# Designing a minibinder for a mite GST domain protein

The target is a GST N-terminal domain-containing protein from Medioppia subpectinata.

Target sequence: MSIDLYYNKFSGPSRAALMTVRQLNIDINLKQLDLSAGEHMTPEYLAINPNHKVPTLVDGEFVLWESRAIMQYLCNRYAPDSTLYPKDPKKRALVDRSLNFDFSFLAQLSEVMVF

Starting binder: SEEEADRAKEKAYELWRQYQEHFAEIREAAKEDDDDDEDDEDFEEALMFRMEIAEDLFETAIDQIEEKARNQ

This is the structural model for those sequences.
């Protein structure tokens, strides 16, 4: 299998990518990084993602981060007929609108958890 | 402290209510497209998946708030 997903189970963006992989039934190698142990900061991981963040998708020589971009890539590349990311321009625009709003929602939740 | 956690949860629930209002607006916008109702069930599934991801973010935040309170 040539598709790897580097993730952390406590990361919202990682979980969104995992849920997408599951919903699309894509066979993928899950590679968990222990962020508290600094596994995202090793030379090995920085060679893959120089921003030292999760999630990161590796599809052969193609490397992609940003969970929403990963969702779009997986739909376009491996599930082009999926209802999750329709080709109709108006429907796709509404999914894209939701994807952008989800980013703001996650940021606000992250601020709430600081205490 | 449990008081700080209670306030954080109240804020998280308010954000969740705001998300649900936003989601309802997206669903209404989708219904205004009158061209082909055959795909409405498929598109509803796409929107519900977006809701599932947001709900997971919310529930995870609640769990983490409670866990943090237990560790303080």
């Amino acid at each position: 299998m040539s598709i790897d997903l580097y993730y952390n189970k406590f990361s919202g963006p990682s979980r969104a990518a995992l849920m997408t992989v599951r919903q699309l039934n894509i066979d993928i190698n899950l590679k968990q990084l222990d962020l508290s142990a600094g596994e995202h900061m090793t030379p090995e991981y920085l060679a893959i993602n120089p921003n030292h963040k999760v999630p990161t998708l590796v599809d052969g020589e193609f490397v992609l981060w940003e969970s929403r971009a990963i969702m779009q890539y997986l739909c376009n590349r491996y599930a082009p007929d999926s209802t999750l990311y329709p080709k109709d321009p108006k429907k796709r625009a509404l999914v894209d609108r939701s994807l952008n709003f989800d980013f703001s929602f996650l940021a606000q939740l992250s601020e709430v958890m600081v205490f | 402290s449990e008081e700080e956690a209670d306030r954080a949860k109240e804020k998280a629930y308010e954000l969740w209510r705001q998300y649900q209002e936003h989601f309802a607006e997206i669903r209404e916008a989708a219904k205004e497209d009158d061209d082909d109702d055959e795909d409405d069930e498929d598109f509803e599934e796409a929107l519900m998946f977006r809701m599932e991801i947001a709900e997971d973010l919310f529930e995870t935040a609640i769990d983490q708030i409670e866990e943090k309170a237990r560790n303080q």

All structures and binding outcomes here are computed, not measured.

## Candidate 1

How should the binder with L15→I, Y19→R, T60→L and Q64→F rank against the starting design?

Prediction: Above it. In helix 1, I15 adds the target's V112 to its nonpolar contacts. R19 replaces tyrosine's hydrogen bond to target D102 with a salt bridge and also bonds to S98. In helix 2, L60 settles against target R15, while F64 keeps M113. No single swap can be credited, and all four carry forward.

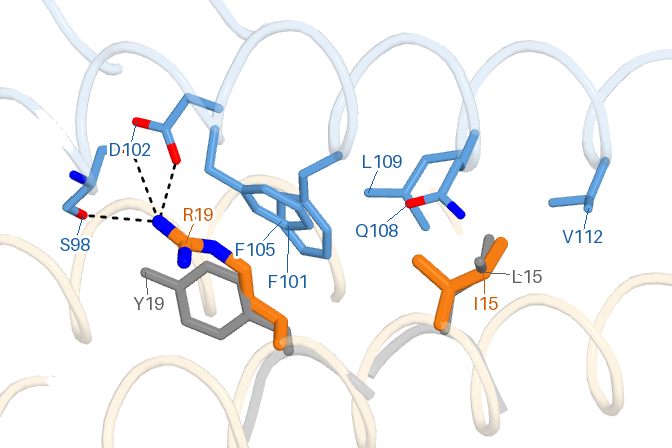
Y19→R and L15→I near target S98, D102, F105 and V112, with old side chains gray, new ones orange and target residues blue. The close-ups each come from a single predicted structure, whose polar contacts are dashed; the text follows the consensus of the predictions, so the two can differ.

## Candidate 2

Do A8→M, D34→V, D56→M and K68→L push predicted affinity up or down?

Prediction: Sharply down. In helix 2, M56 still touches the target's R15 but cannot form aspartate's salt bridge. L68 loses lysine's hydrogen bonds to the backbone of target M113 and F115. These polar losses plausibly contribute.

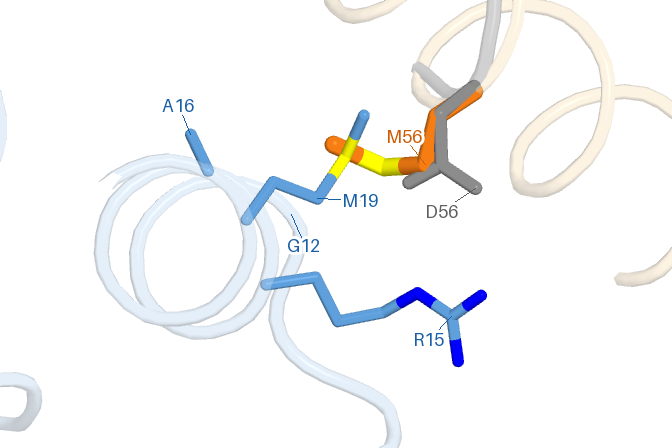
D56→M beside target R15, A16 and M19.

## Candidate 3

Is the variant with R19→T, R50→Q and I53→N better, worse or the same as the best design so far?

Prediction: Much worse. Both binder arginines form salt bridges with the target's D102, and neither replacement can. Polar N53 also gives up target A16. Leaving the acid without either partner may be costly.

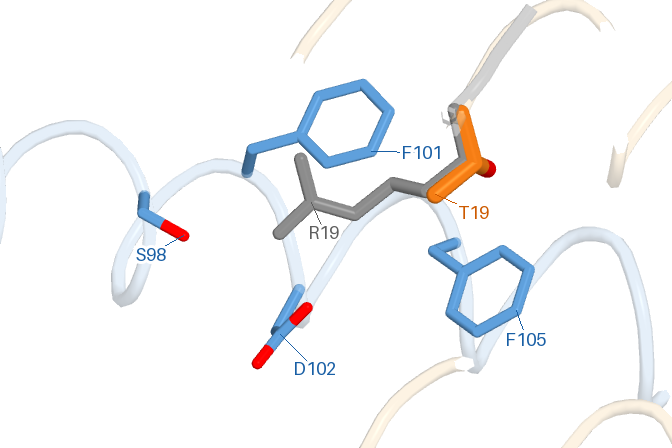
R19→T beside target S98, F101, D102 and F105.

## Candidate 4

With I15→V, E45→M and A54→M, is the binder expected to bind less well than the best design so far?

Prediction: Yes, far less well. The shorter V15 no longer reaches the target's V112, and M45 loses the hydrogen bond to target T83. M54 gains contact with target D102 and F105, evidently without compensating.

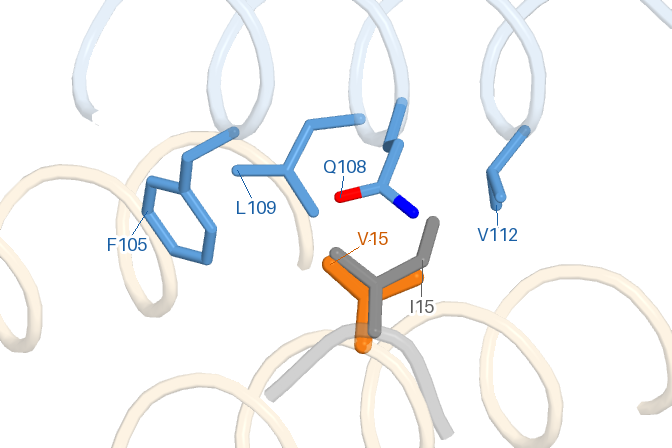
I15→V beside target F105, Q108, L109 and V112.

## Candidate 5

What consequence do I26→L, A29→I, D33→A and E52→R have for modelled binding?

Prediction: Little or none. In helix 1, L26 and I29 preserve nonpolar contact with the target's L94, which may explain the tolerance. R52 gains a hydrogen bond to target Q23 with no net benefit. The swaps are not kept.

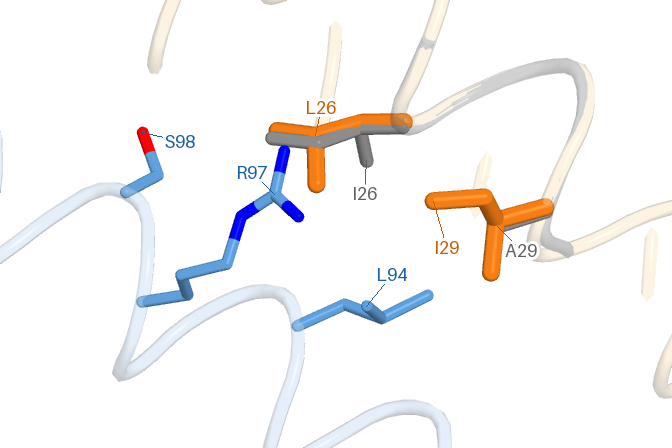
I26→L and A29→I near target L94, R97 and S98.

## Candidate 6

Where should A29→P, D42→L, A54→V and F64→L rank against the best design so far?

Prediction: Far below. P29 loses the target's L94, and nearby binder E25 loses its salt bridge to R97. Proline lacks a backbone NH and may distort helix 1. L42 and L64 keep their partners, target T83 and M113.

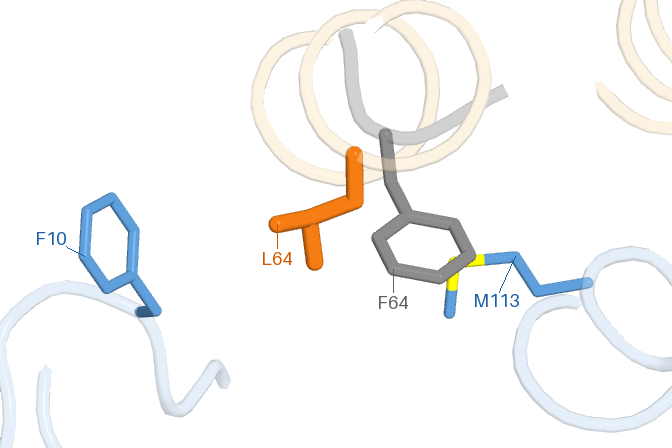
F64→L beside target F10 and M113.

## Candidate 7

Would you expect R19→T, F23→M and D42→N to raise or lower affinity?

Prediction: Lower it. T19 still lies against the target's F101 and F105 but forms no bonds to S98 or D102. The other swapped positions keep their contacts, so losing arginine is the likeliest cause, echoing candidate 3.

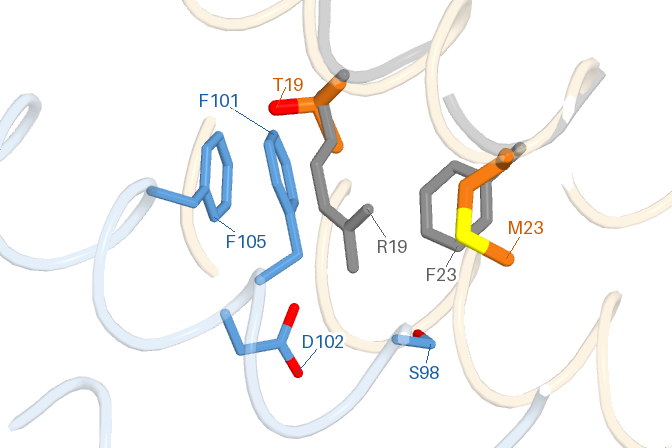
R19→T and F23→M near target S98, F101, D102 and F105.

## Candidate 8

Do S1→N, A12→S, A46→E and L60→Q make a better, worse or similar binder?

Prediction: A much worse one, with no reliable placement on the target, so the new contacts are unknown. Binder A46 normally sits against target L84, where a larger, charged side chain might fit poorly.

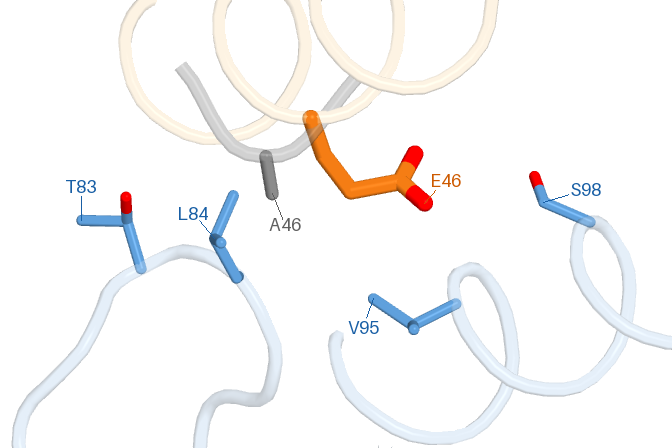
A46→E with target T83, L84, V95 and S98.

## Candidate 9

Does the variant with D39→L, D42→E, E45→H and L57→Q bind less well in the model?

Prediction: No, about as well. In helix 2, L39 loses a backbone hydrogen bond to the target's K91, but E42 and H45 maintain contact with T83. Q57 bonds to the backbone of target G12, suggesting this site accepts polar groups. Nothing carries forward.

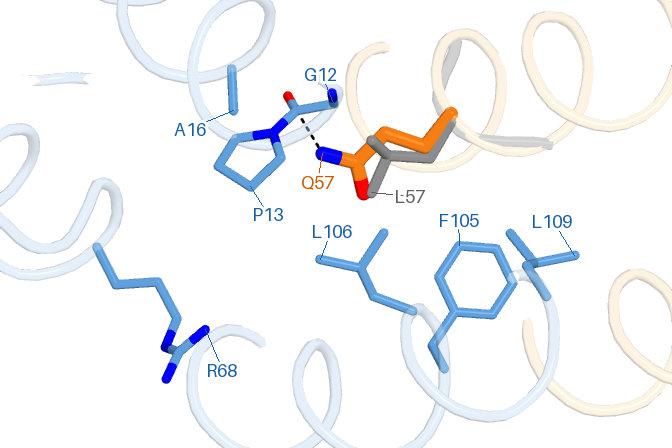
L57→Q near target G12, F105 and L106.

## Candidate 10

What do I15→Q, D39→Q and I65→Y do to predicted binding?

Prediction: It becomes much weaker. Q15 keeps only the target's F105, losing Q108, L109 and V112. Y65 leaves target M113 and F115 for V112, and binder E4, A5 and A8 also lose F115. The nonpolar packing around the target's tail appears disrupted.

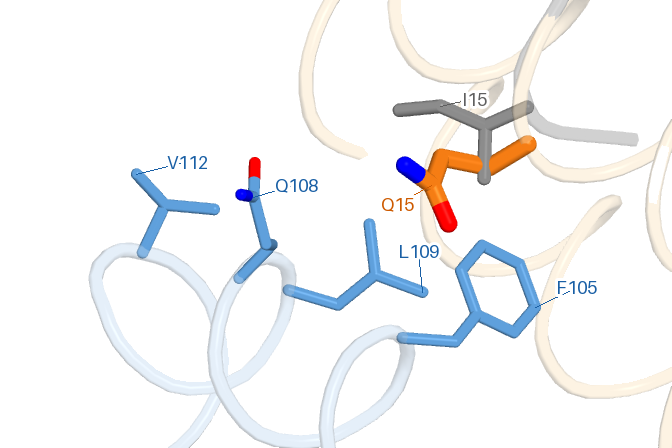
I15→Q beside target F105, Q108, L109 and V112.

## Candidate 11

How should I26→W, F43→H, E45→P and K68→G rank against the best design so far?

Prediction: Far below, and the complex is too uncertain to show contacts. Proline and glycine could destabilize helix 2, while the other swaps alter both the size and chemistry of side chains facing the target's L94.

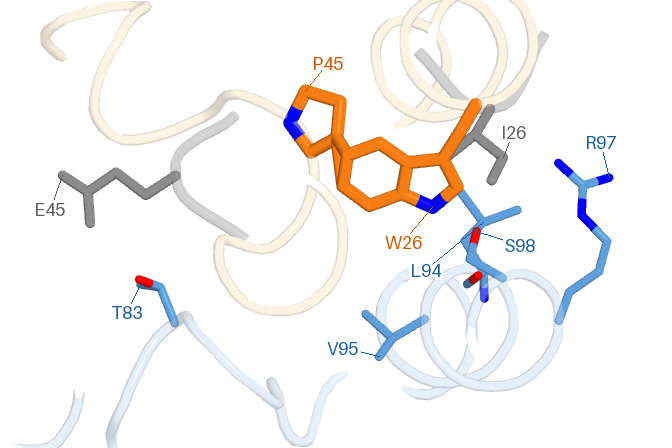
I26→W and E45→P with target T83, L94 and S98.

## Candidate 12

Do I15→Y, D33→Q and L57→W move expected affinity up or down?

Prediction: Neither, it seems. Y15 loses the target's F105 and L109 but keeps V112 and hydrogen-bonds to E111. W57 bonds to the backbone of target G12 and spreads across A16, D102, F105 and L106. Gains and losses may cancel, and the swaps are dropped.

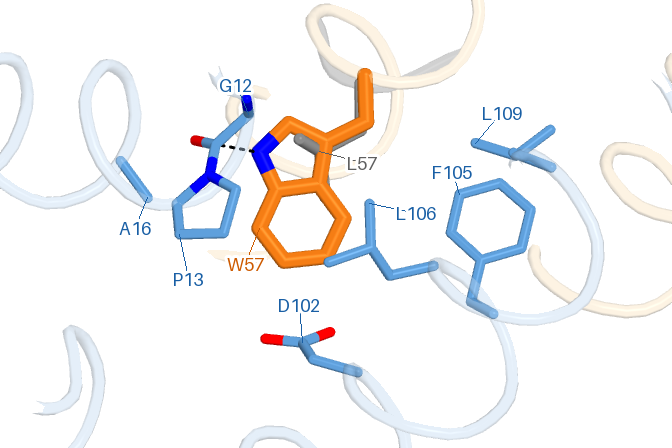
L57→W near target G12, A16, D102, F105 and L106.

## Candidate 13

Is the variant with D39→L, D40→N, D42→E and E52→R better, worse or the same?

Prediction: About the same. L39 and N40 only graze the target's K91, E42 keeps T83, and R52 again bonds to Q23. These helix 2 positions seem permissive. The best design so far stands.

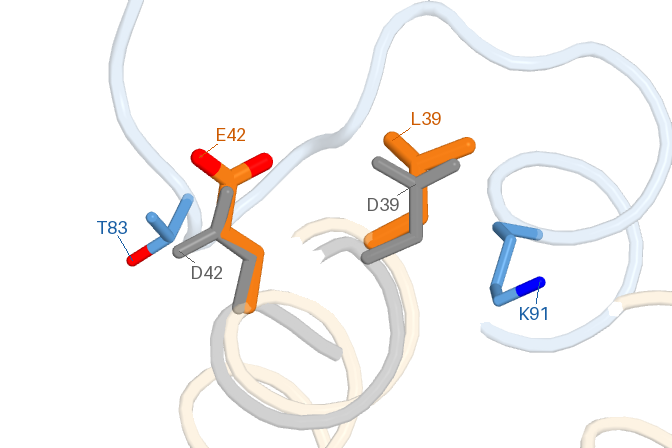
D39→L and D42→E near target T83 and K91.

## Candidate 14

Are A5→W, A8→Q, K11→Y and F43→Y predicted to make the binder bind less well?

Prediction: Yes, by a wide margin. Binder E4 and Q8 lose the target's F115, perhaps because larger side chains crowd the start of helix 1. Y43 trades target K91 for V95, and binder R19 loses its bonds to S98. Y11's new hydrogen bond to target E111 does not rescue the design.

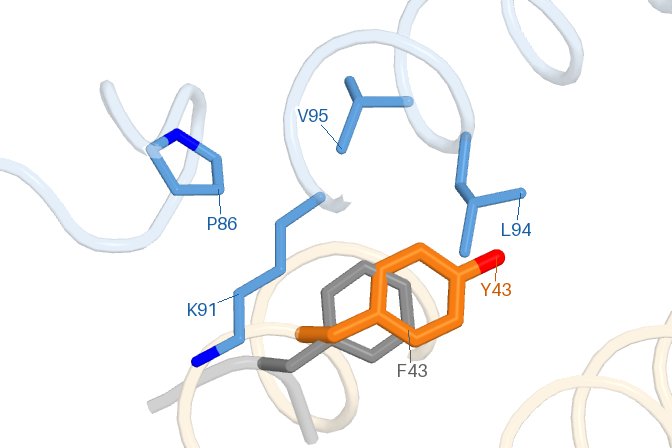
F43→Y near target K91, L94 and V95.

## Candidate 15

What consequence do D40→N, R50→L and L57→E have for computed binding?

Prediction: It becomes stronger, and all three swaps carry forward. L50 removes a positive charge near the target's R68 and rests against V95, while E57 forms a salt bridge with R68. Improved charge matching plausibly outweighs E57's proximity to target D102 and the loss of R50's bridge to it. Unlike in candidate 3, binder R19 remains to pair with D102. N40 only brushes target K91.

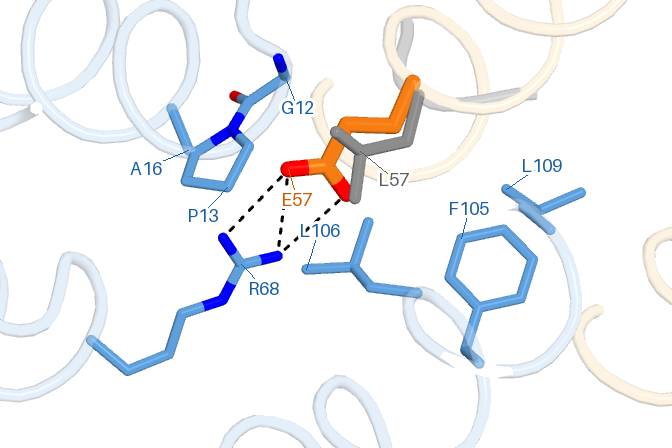
L57→E near target G12, R68 and L106.

## Candidate 16

Where should I15→W, W16→I, D39→W and F58→Y rank against the best design so far?

Prediction: Far below. W15 bonds to the backbone of the target's F105 but loses Q108 and V112, and I16 loses F105. Binder I65 and K68 also lose contacts with target M113, suggesting the disturbance reaches helix 2.

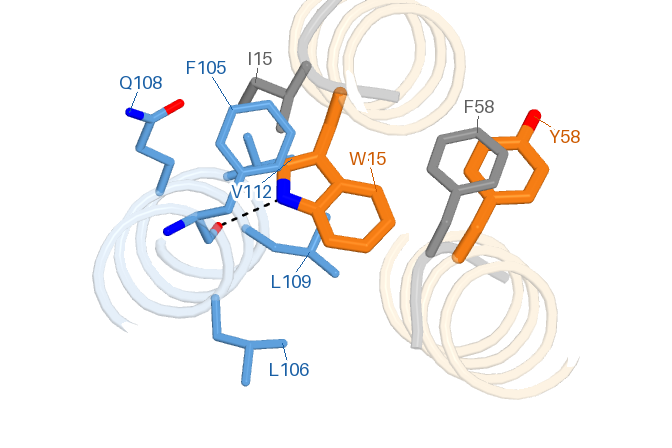
I15→W and F58→Y near target F105, L109 and V112.

## What the predictions favor

The best design overall is candidate 15, which includes candidate 1's swaps. It ranks far above the start and has a confidently predicted interface.

Final binder: SEEEADRAKEKAYEIWRQRQEHFAEIREAAKEDDDDDEDNEDFEEALMFLMEIAEDEFELAIDFIEEKARNQ

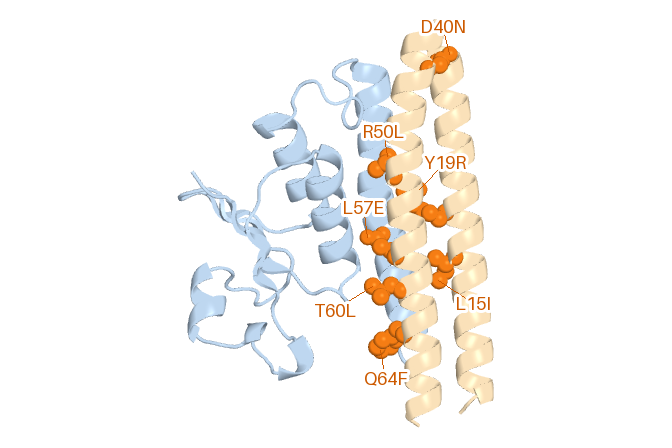
The final complex, with the target pale blue, the binder pale orange and side chains that differ from the start as orange spheres.

Because swaps come in groups, individual preferences are inferences. The predictions favor matched charges: binder R19 with target D102, D56 with target R15, and E57 with target R68, with uncharged L50 nearby. Binder K68 supplies hydrogen bonds to the backbone of the target's tail.

They also favor nonpolar coverage. Binder I15 spans target F105 to V112, W16 meets F105, and F64 and I65 cover M113. Binder F43 lies against target L94, and F49 and I53 against M19. Binder positions 39, 40, 42 and 52 appear more forgiving.

The predictions discourage removing R19 or K68, losing position 15's reach to target V112, enlarging the binder's alanines at 5, 8, 46 and 54, and placing proline within either helix.